Q: A leucine in a helix of the target, a phage protein of the NinX family from an unclassified Achromobacter, lies against an 88-residue minibinder. Here are the two chains.

Target: MKVSELKGPKLDYWVAQANILNGGAWKDIELRAYGTDCWTLHDRSDGMTHGWITENILDSIKIRRDLNLGQLGFHFWPSVDWQHGGPIIQNERITVSTHEPYGDESWRALHMRTMLTGPTPLIAAMRTYVASKYGEEVPDV

Starting binder: MKKLSAEELAKLARSKEIFAVLERWLSAPPEESPEIFREALKAAASPNELQEAVEDFALDLDDQGYSKARINRFLLEHFAFMDAYRRQ

Folding the sequences together gives this model.
Amino acid sequence: MKVSELKGPKLDYWVAQANILNGGAWKDIELRAYGTDCWTLHDRSDGMTHGWITENILDSIKIRRDLNLGQLGFHFWPSVDWQHGGPIIQNERITVSTHEPYGDESWRALHMRTMLTGPTPLIAAMRTYVASKYGEEVPDV
Amino acid sequence: MKKLSAEELAKLARSKEIFAVLERWLSAPPEESPEIFREALKAAASPNELQEAVEDFALDLDDQGYSKARINRFLLEHFAFMDAYRRQ
């Protein structure tokens, strides 16, 4: 898949993989697939699931109940929620700006020497973050 | 055939009251959301009981044919209020 075309849960998945690659709080997180475009964030250090990558919270609730897990963890979607994407932009010092004339791809992000675009500042920034770690393409998921 | 204990009957009654409050939330203007959240929380025996009831309600909306986008918006709003409450 081209990183420049990633969106939704697939983009959020690769952002999570980039976080794991960076380590720190994410170093023991394992992304476990659950059907299509759904992953759990499993922490190998305590054996617990701490979060979800899904298109919507309802899907996360269904998966949690199917797996008979306790409290719903956090829903990780940095491409949609500034609360999750903003800290990444800040910590990585990603530059985000408007970009004309590309219409739907009107936002641009720069990280080191990597630059990608997107329809929102978060999508542009998260694509650029992923591309700075993995290049222009990632495995299909 | 299972007979419900007094505690199970009380929990069922609280769940029905919570559902009535949450049904009102679906059509309420956004400025009413803080008050409706407080009413739902007050009807529940605990924040965890409210969370369970909200999840049951969301699954029931799905069974009724509400769109996933509409249900997701409702859940996001509820989580925002619950997170704010728990940080106090």

How do they fit together?

A: All structures and binding effects here come from computer modelling, with nothing measured. That leucine is L58, which forms a hydrophobic patch with target I57 and I61, next to the positively charged K62, R64 and R65. The binder covers the patch with L59 from helix 3 and I71, L75 and L76 from helix 4, while its E55, D56 and D62 pair with the charges. Each mutant is compared with the template, meaning the best design so far.

Q: What happens with E to V at position 55, L to K at position 75 and F to L at position 79?

A: Computed binding goes down sharply, and no reliable bound arrangement emerges. In the template, E55 forms salt bridges with target R64 and R65, and L75 rests on target I57, L58 and I61. Removing the acid or pushing a charge into that patch could be costly, but this mutant cannot separate the replacements.

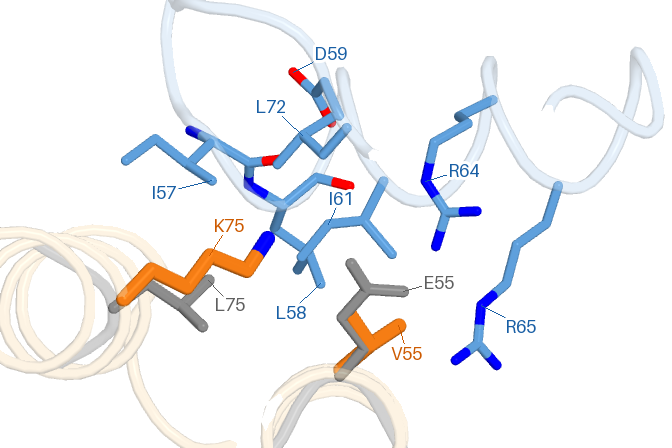
E to V at position 55 and L to K at position 75, overlaid on the earlier pose near target I57, L58, I61, R64 and R65, with old side chains gray, new ones orange and target residues blue. In every panel, a dashed line is a polar contact in that particular model; the description keeps to bonds found in a majority of the models.

Q: And F to L at position 79, in helix 4, on its own?

A: This is a better predicted binder and becomes the template. F79 has no stable contact and L79 only grazes target I57, so the contacts explain little of the gain. The result does suggest that the previous loss comes from V55, K75 or both.

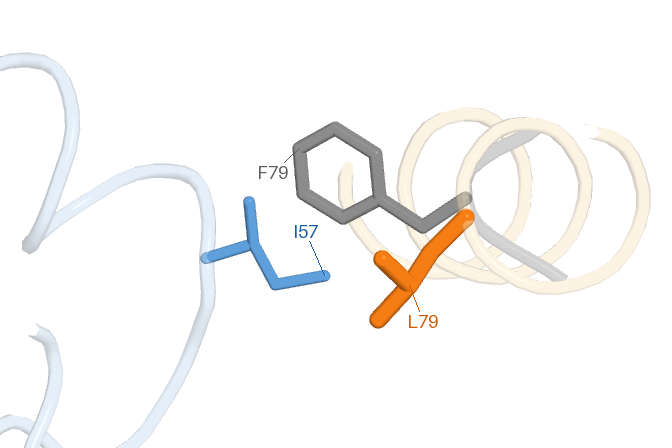
F to L at position 79 beside target I57, with the old binder overlaid on the new pose.

Q: In helix 3, what about E to R at position 55 with D to F at position 62?

A: The mutant is a far poorer predicted binder. R55 still touches target I61 and gains a hydrogen bond to target Q71, but it puts a positive charge beside target R64. F62 lies against target L58 and K62 without the former salt bridge, and binder D56 loses its bridge to target R65. The new contacts apparently cannot make up for the lost charge pairs.

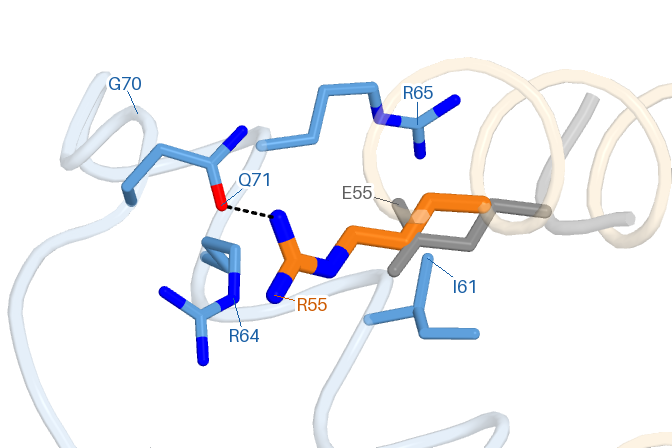
E to R at position 55, with target I61, R64, R65 and Q71.

Q: How do K to R at position 68 and L to Y at position 75, both in helix 4, fare?

A: Computed binding falls a long way, leaving no trustworthy pose to inspect. Arginine keeps the positive charge that binder K68 holds near target K62. Tyrosine may be too bulky or polar for the place L75 fills among target I57, L58 and I61, though neither replacement is isolated.

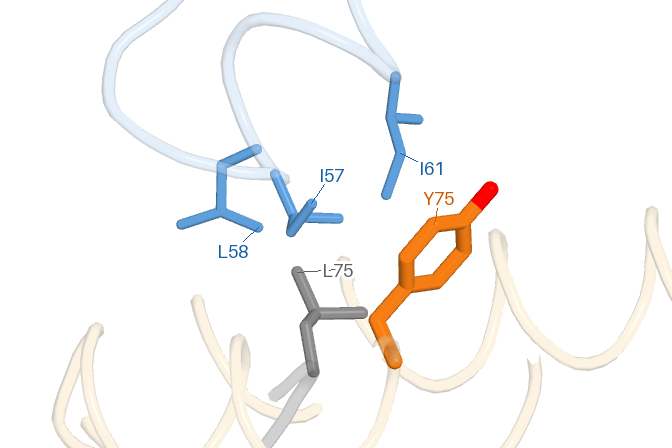
L to Y at position 75, with target I57, L58 and I61.

Q: Further along that helix, what comes of L to T at position 76 and A to R at position 80?

A: They make a poorer predicted binder. R80 reaches target D81 for a salt bridge where alanine has no lasting contact, but T76 only brushes target I57 and W77, whereas L76 sits firmly on I57. The lost hydrophobic packing may outweigh the added bridge.

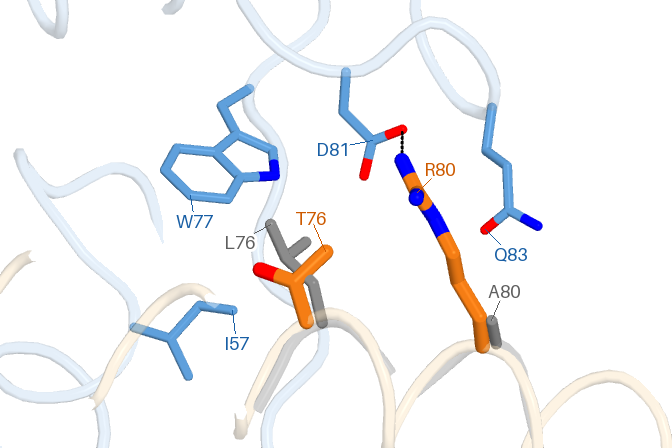
L to T at position 76 and A to R at position 80 near target I57, W77, D81 and Q83, with the old binder overlaid on the new pose.

Q: What about D to E at position 56, D to E at position 62 and I to F at position 71?

A: Computed binding goes down steeply, and the binder cannot be placed with confidence. In the template, D56 and D62 pair with target R65 and K62 respectively, and both D62 and I71 lean on target L58. The charges are preserved but every replacement is larger, so crowding is a plausible cause.

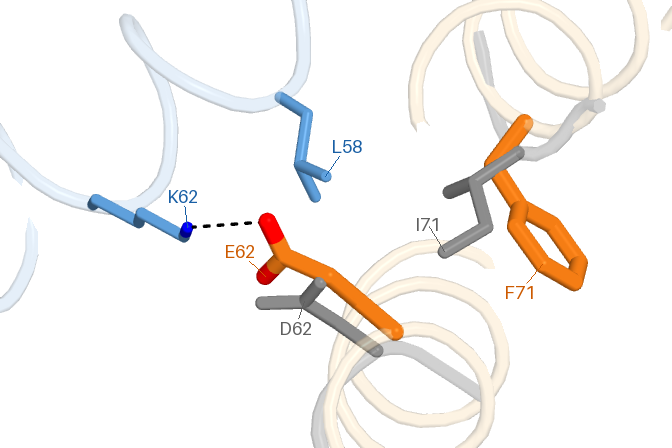
D to E at position 62 and I to F at position 71, with target L58 and K62.

Q: Does I to L at position 71 make a difference?

A: Yes, the result is a poorer predicted binder. I71 fits against target L58, which L71 hardly reaches. The two side chains are equal in size and similarly hydrophobic, so the position of the branch seems to matter.

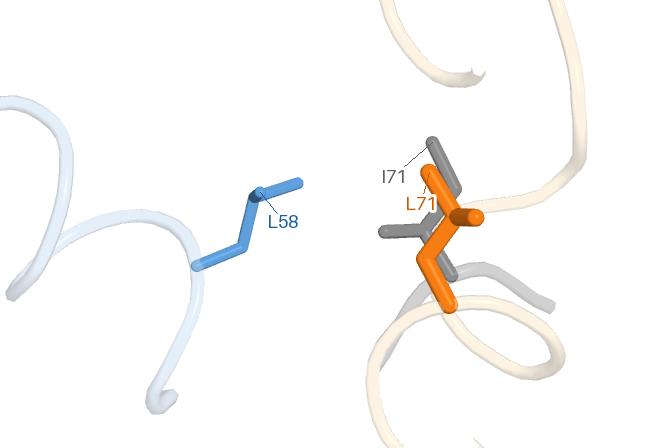
I to L at position 71 beside target L58.

Q: What follows from E to K at position 55 with L to I at position 76?

A: Computed binding goes down. K55 stays against target I61 but cannot pair with target R64 and R65, and I76 keeps only a glancing contact with target I57. Elsewhere, binder K68 settles on target L58 and binder D56 loses its salt bridge. Either the reversed charge or the looser packing could be responsible.

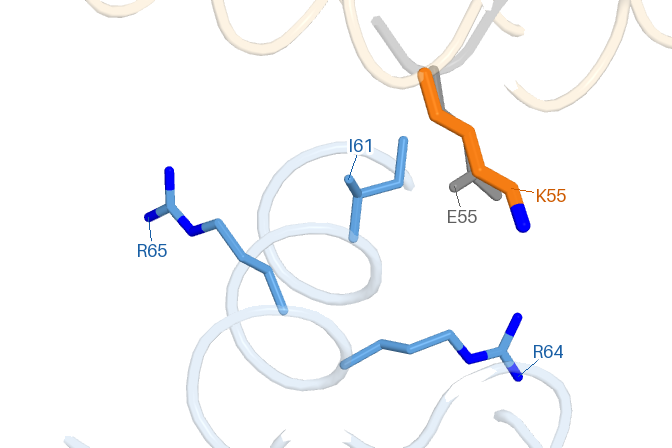
E to K at position 55, with target I61, R64 and R65.

Q: And D to L at position 56 together with D to N at position 62?

A: That pair gives a poorer predicted binder. L56 lies along target R65 and N62 still touches target L58, but the salt bridges to target R65 and K62 are gone. Neutral side chains seem a weak substitute at one or both positions.

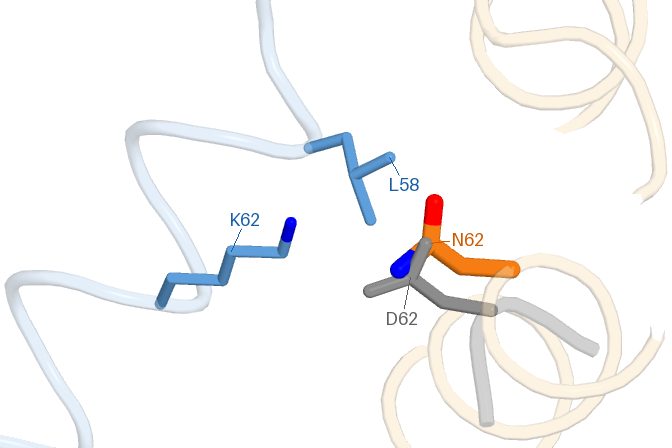
D to N at position 62, with target L58 and K62.

Q: What is the effect of E to K at position 17, K to E at position 68 and E to R at position 77?

A: Computed binding is about the same, so the template stays. Binder positions 17, in helix 1, and 77, in helix 4, have no stable target contact before or after. K68 sits near target K62, while E68 sits near target D59, perhaps trading one repulsion for another.

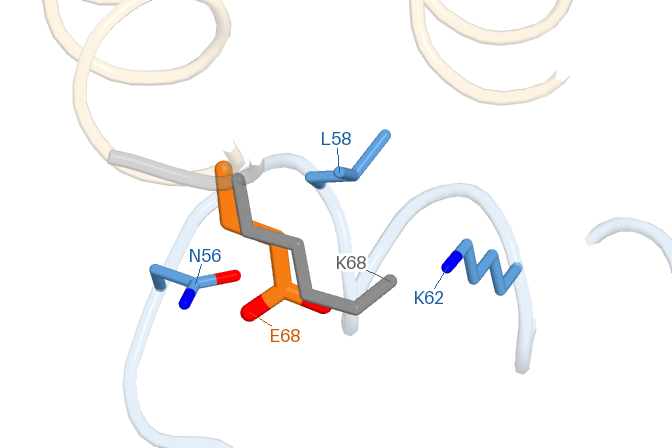
K to E at position 68, with target N56, L58 and K62.

Q: How about K to A at position 42, in helix 2, with E to D at position 55?

A: Computed binding goes up, and both replacements join L79 in the template. Position 42 makes no consistent contact either way. The shorter D55 keeps its packing on target I61 and its bridge to R64, but gives up R65. Meanwhile binder N48 gains packing on target Q71, and binder K68 on target L58. A shorter acid may let the binder settle more snugly, although its effect is not separated from that of A42.

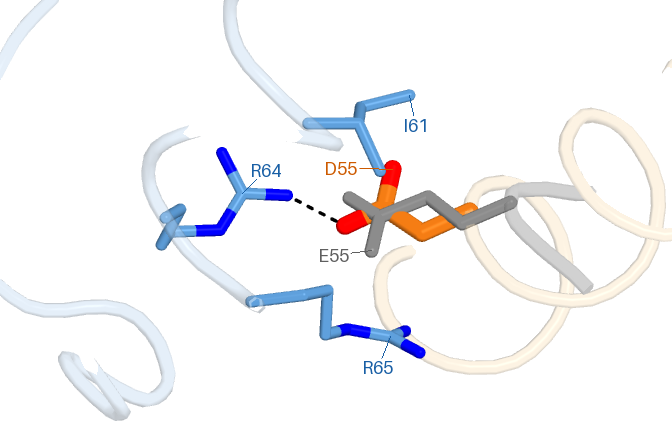
E to D at position 55, with target I61, R64 and R65.

Q: What does N to Q at position 48, in helix 3, do?

A: It leaves computed binding essentially unchanged and is not kept. Q48 retains the backbone hydrogen bond to target Q71 but loses the packing against it, which suggests that this packing contributes little.

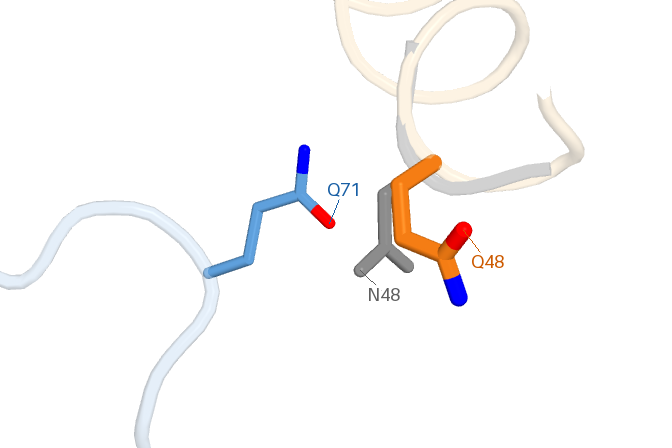
N to Q at position 48 beside target Q71.

Q: And I to N at position 71?

A: This mutant is a poorer predicted binder. The polar N71 scarcely meets target L58, binder K68 leaves that leucine too, and binder N72 loses its hydrogen bonds to the backbone of target I57 and L58. As with leucine at this position, the likely problem is the loss of isoleucine's close fit, which may also steady its neighbours.

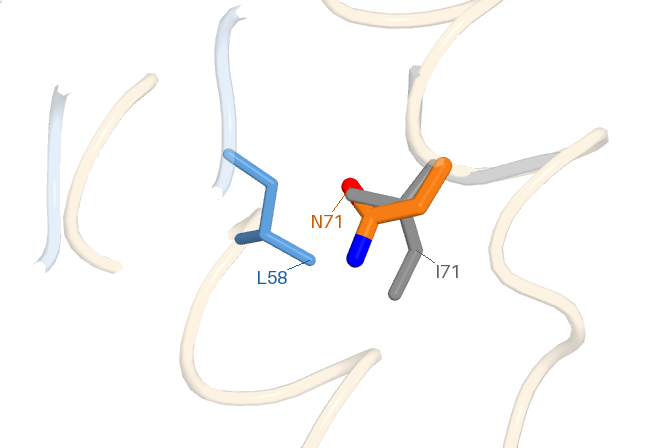
I to N at position 71 beside target L58.

Q: In helix 1, what happens with E to A at position 7?

A: Computed binding holds roughly level, and the template keeps E7. Neither side chain has a lasting contact with the target, which fits that outcome.

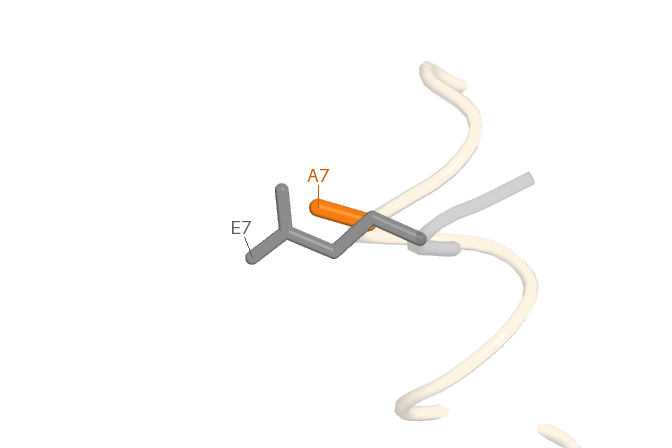
E to A at position 7, with no target residue near enough to draw.

Q: What about D to S at position 56?

A: The mutant is about as good a predicted binder as the template, which keeps D56. Serine loses the salt bridge to target R65, and binder K68 comes away from target L58. That bridge therefore looks dispensable, hinting that the earlier loss with L56 and N62 reflects the missing charge at 62 or the presence of leucine at 56.

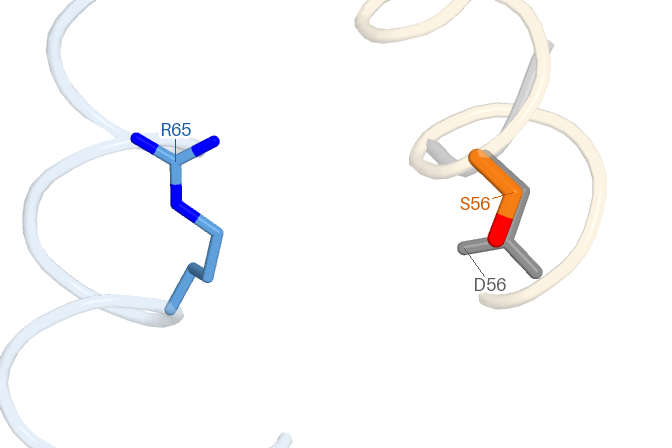
D to S at position 56 beside target R65.

Q: How do A to P at position 6, R to E at position 73 and D to R at position 83 fare?

A: Together they make a better predicted binder, and all are carried forward. Binder positions 6, in helix 1, and 73, in helix 4, make no stable target contact in either form. Nor does D83, further along helix 4, but R83 forms a salt bridge with target D81 and rests against target Q83. This long, positive side chain is a plausible source of the gain, though no mutant tests it alone.

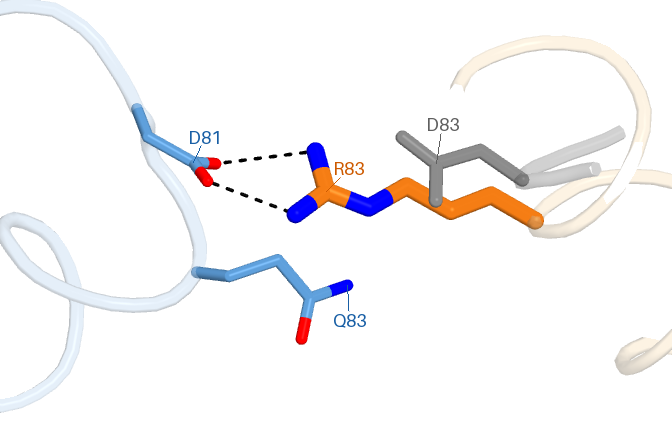
D to R at position 83, with target D81 and Q83.

Q: Which design comes out best overall?

A: The one just described, a far better predicted binder than the start, with a confidently modelled interface. It carries the replacements P6, A42, D55, E73, L79 and R83.

Its sequence: MKKLSPEELAKLARSKEIFAVLERWLSAPPEESPEIFREALAAAASPNELQEAVDDFALDLDDQGYSKARINEFLLEHLAFMRAYRRQ

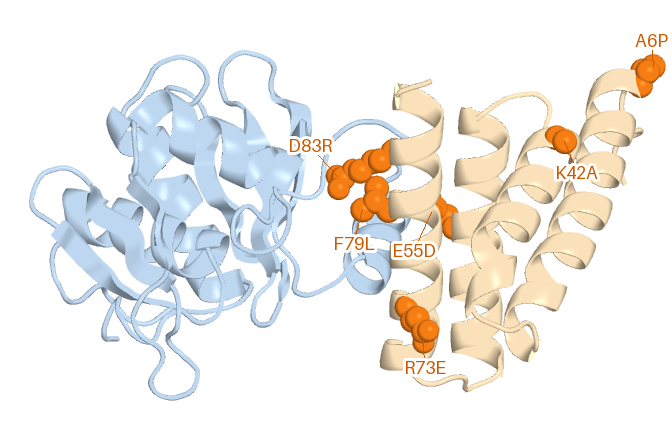
The whole final complex, with the target pale blue, the binder pale orange and side chains that differ from the start as orange spheres.

Q: So what does this target want from a binder?

A: The predictions favor closely fitted aliphatic side chains over target I57, L58 and I61: isoleucine at binder position 71 and leucines at 75 and 76, with leucine preferred to phenylalanine at nearby 79. Binder L59 adds packing and N72 hydrogen bonds to the target backbone, though neither is varied.

Around that patch, they favor acids at binder positions 55 and 62, facing target R64 and K62, and the best design has aspartate at both. Its arginine at 83 extends the interface to target D81, while position 56 tolerates serine.

The predictions argue against leucine or asparagine at 71. On the less direct evidence of combined replacements, they also discourage a positive charge at 55, a neutral residue at 62, an aromatic ring at 71 or 75, lysine at 75, and threonine or isoleucine at 76.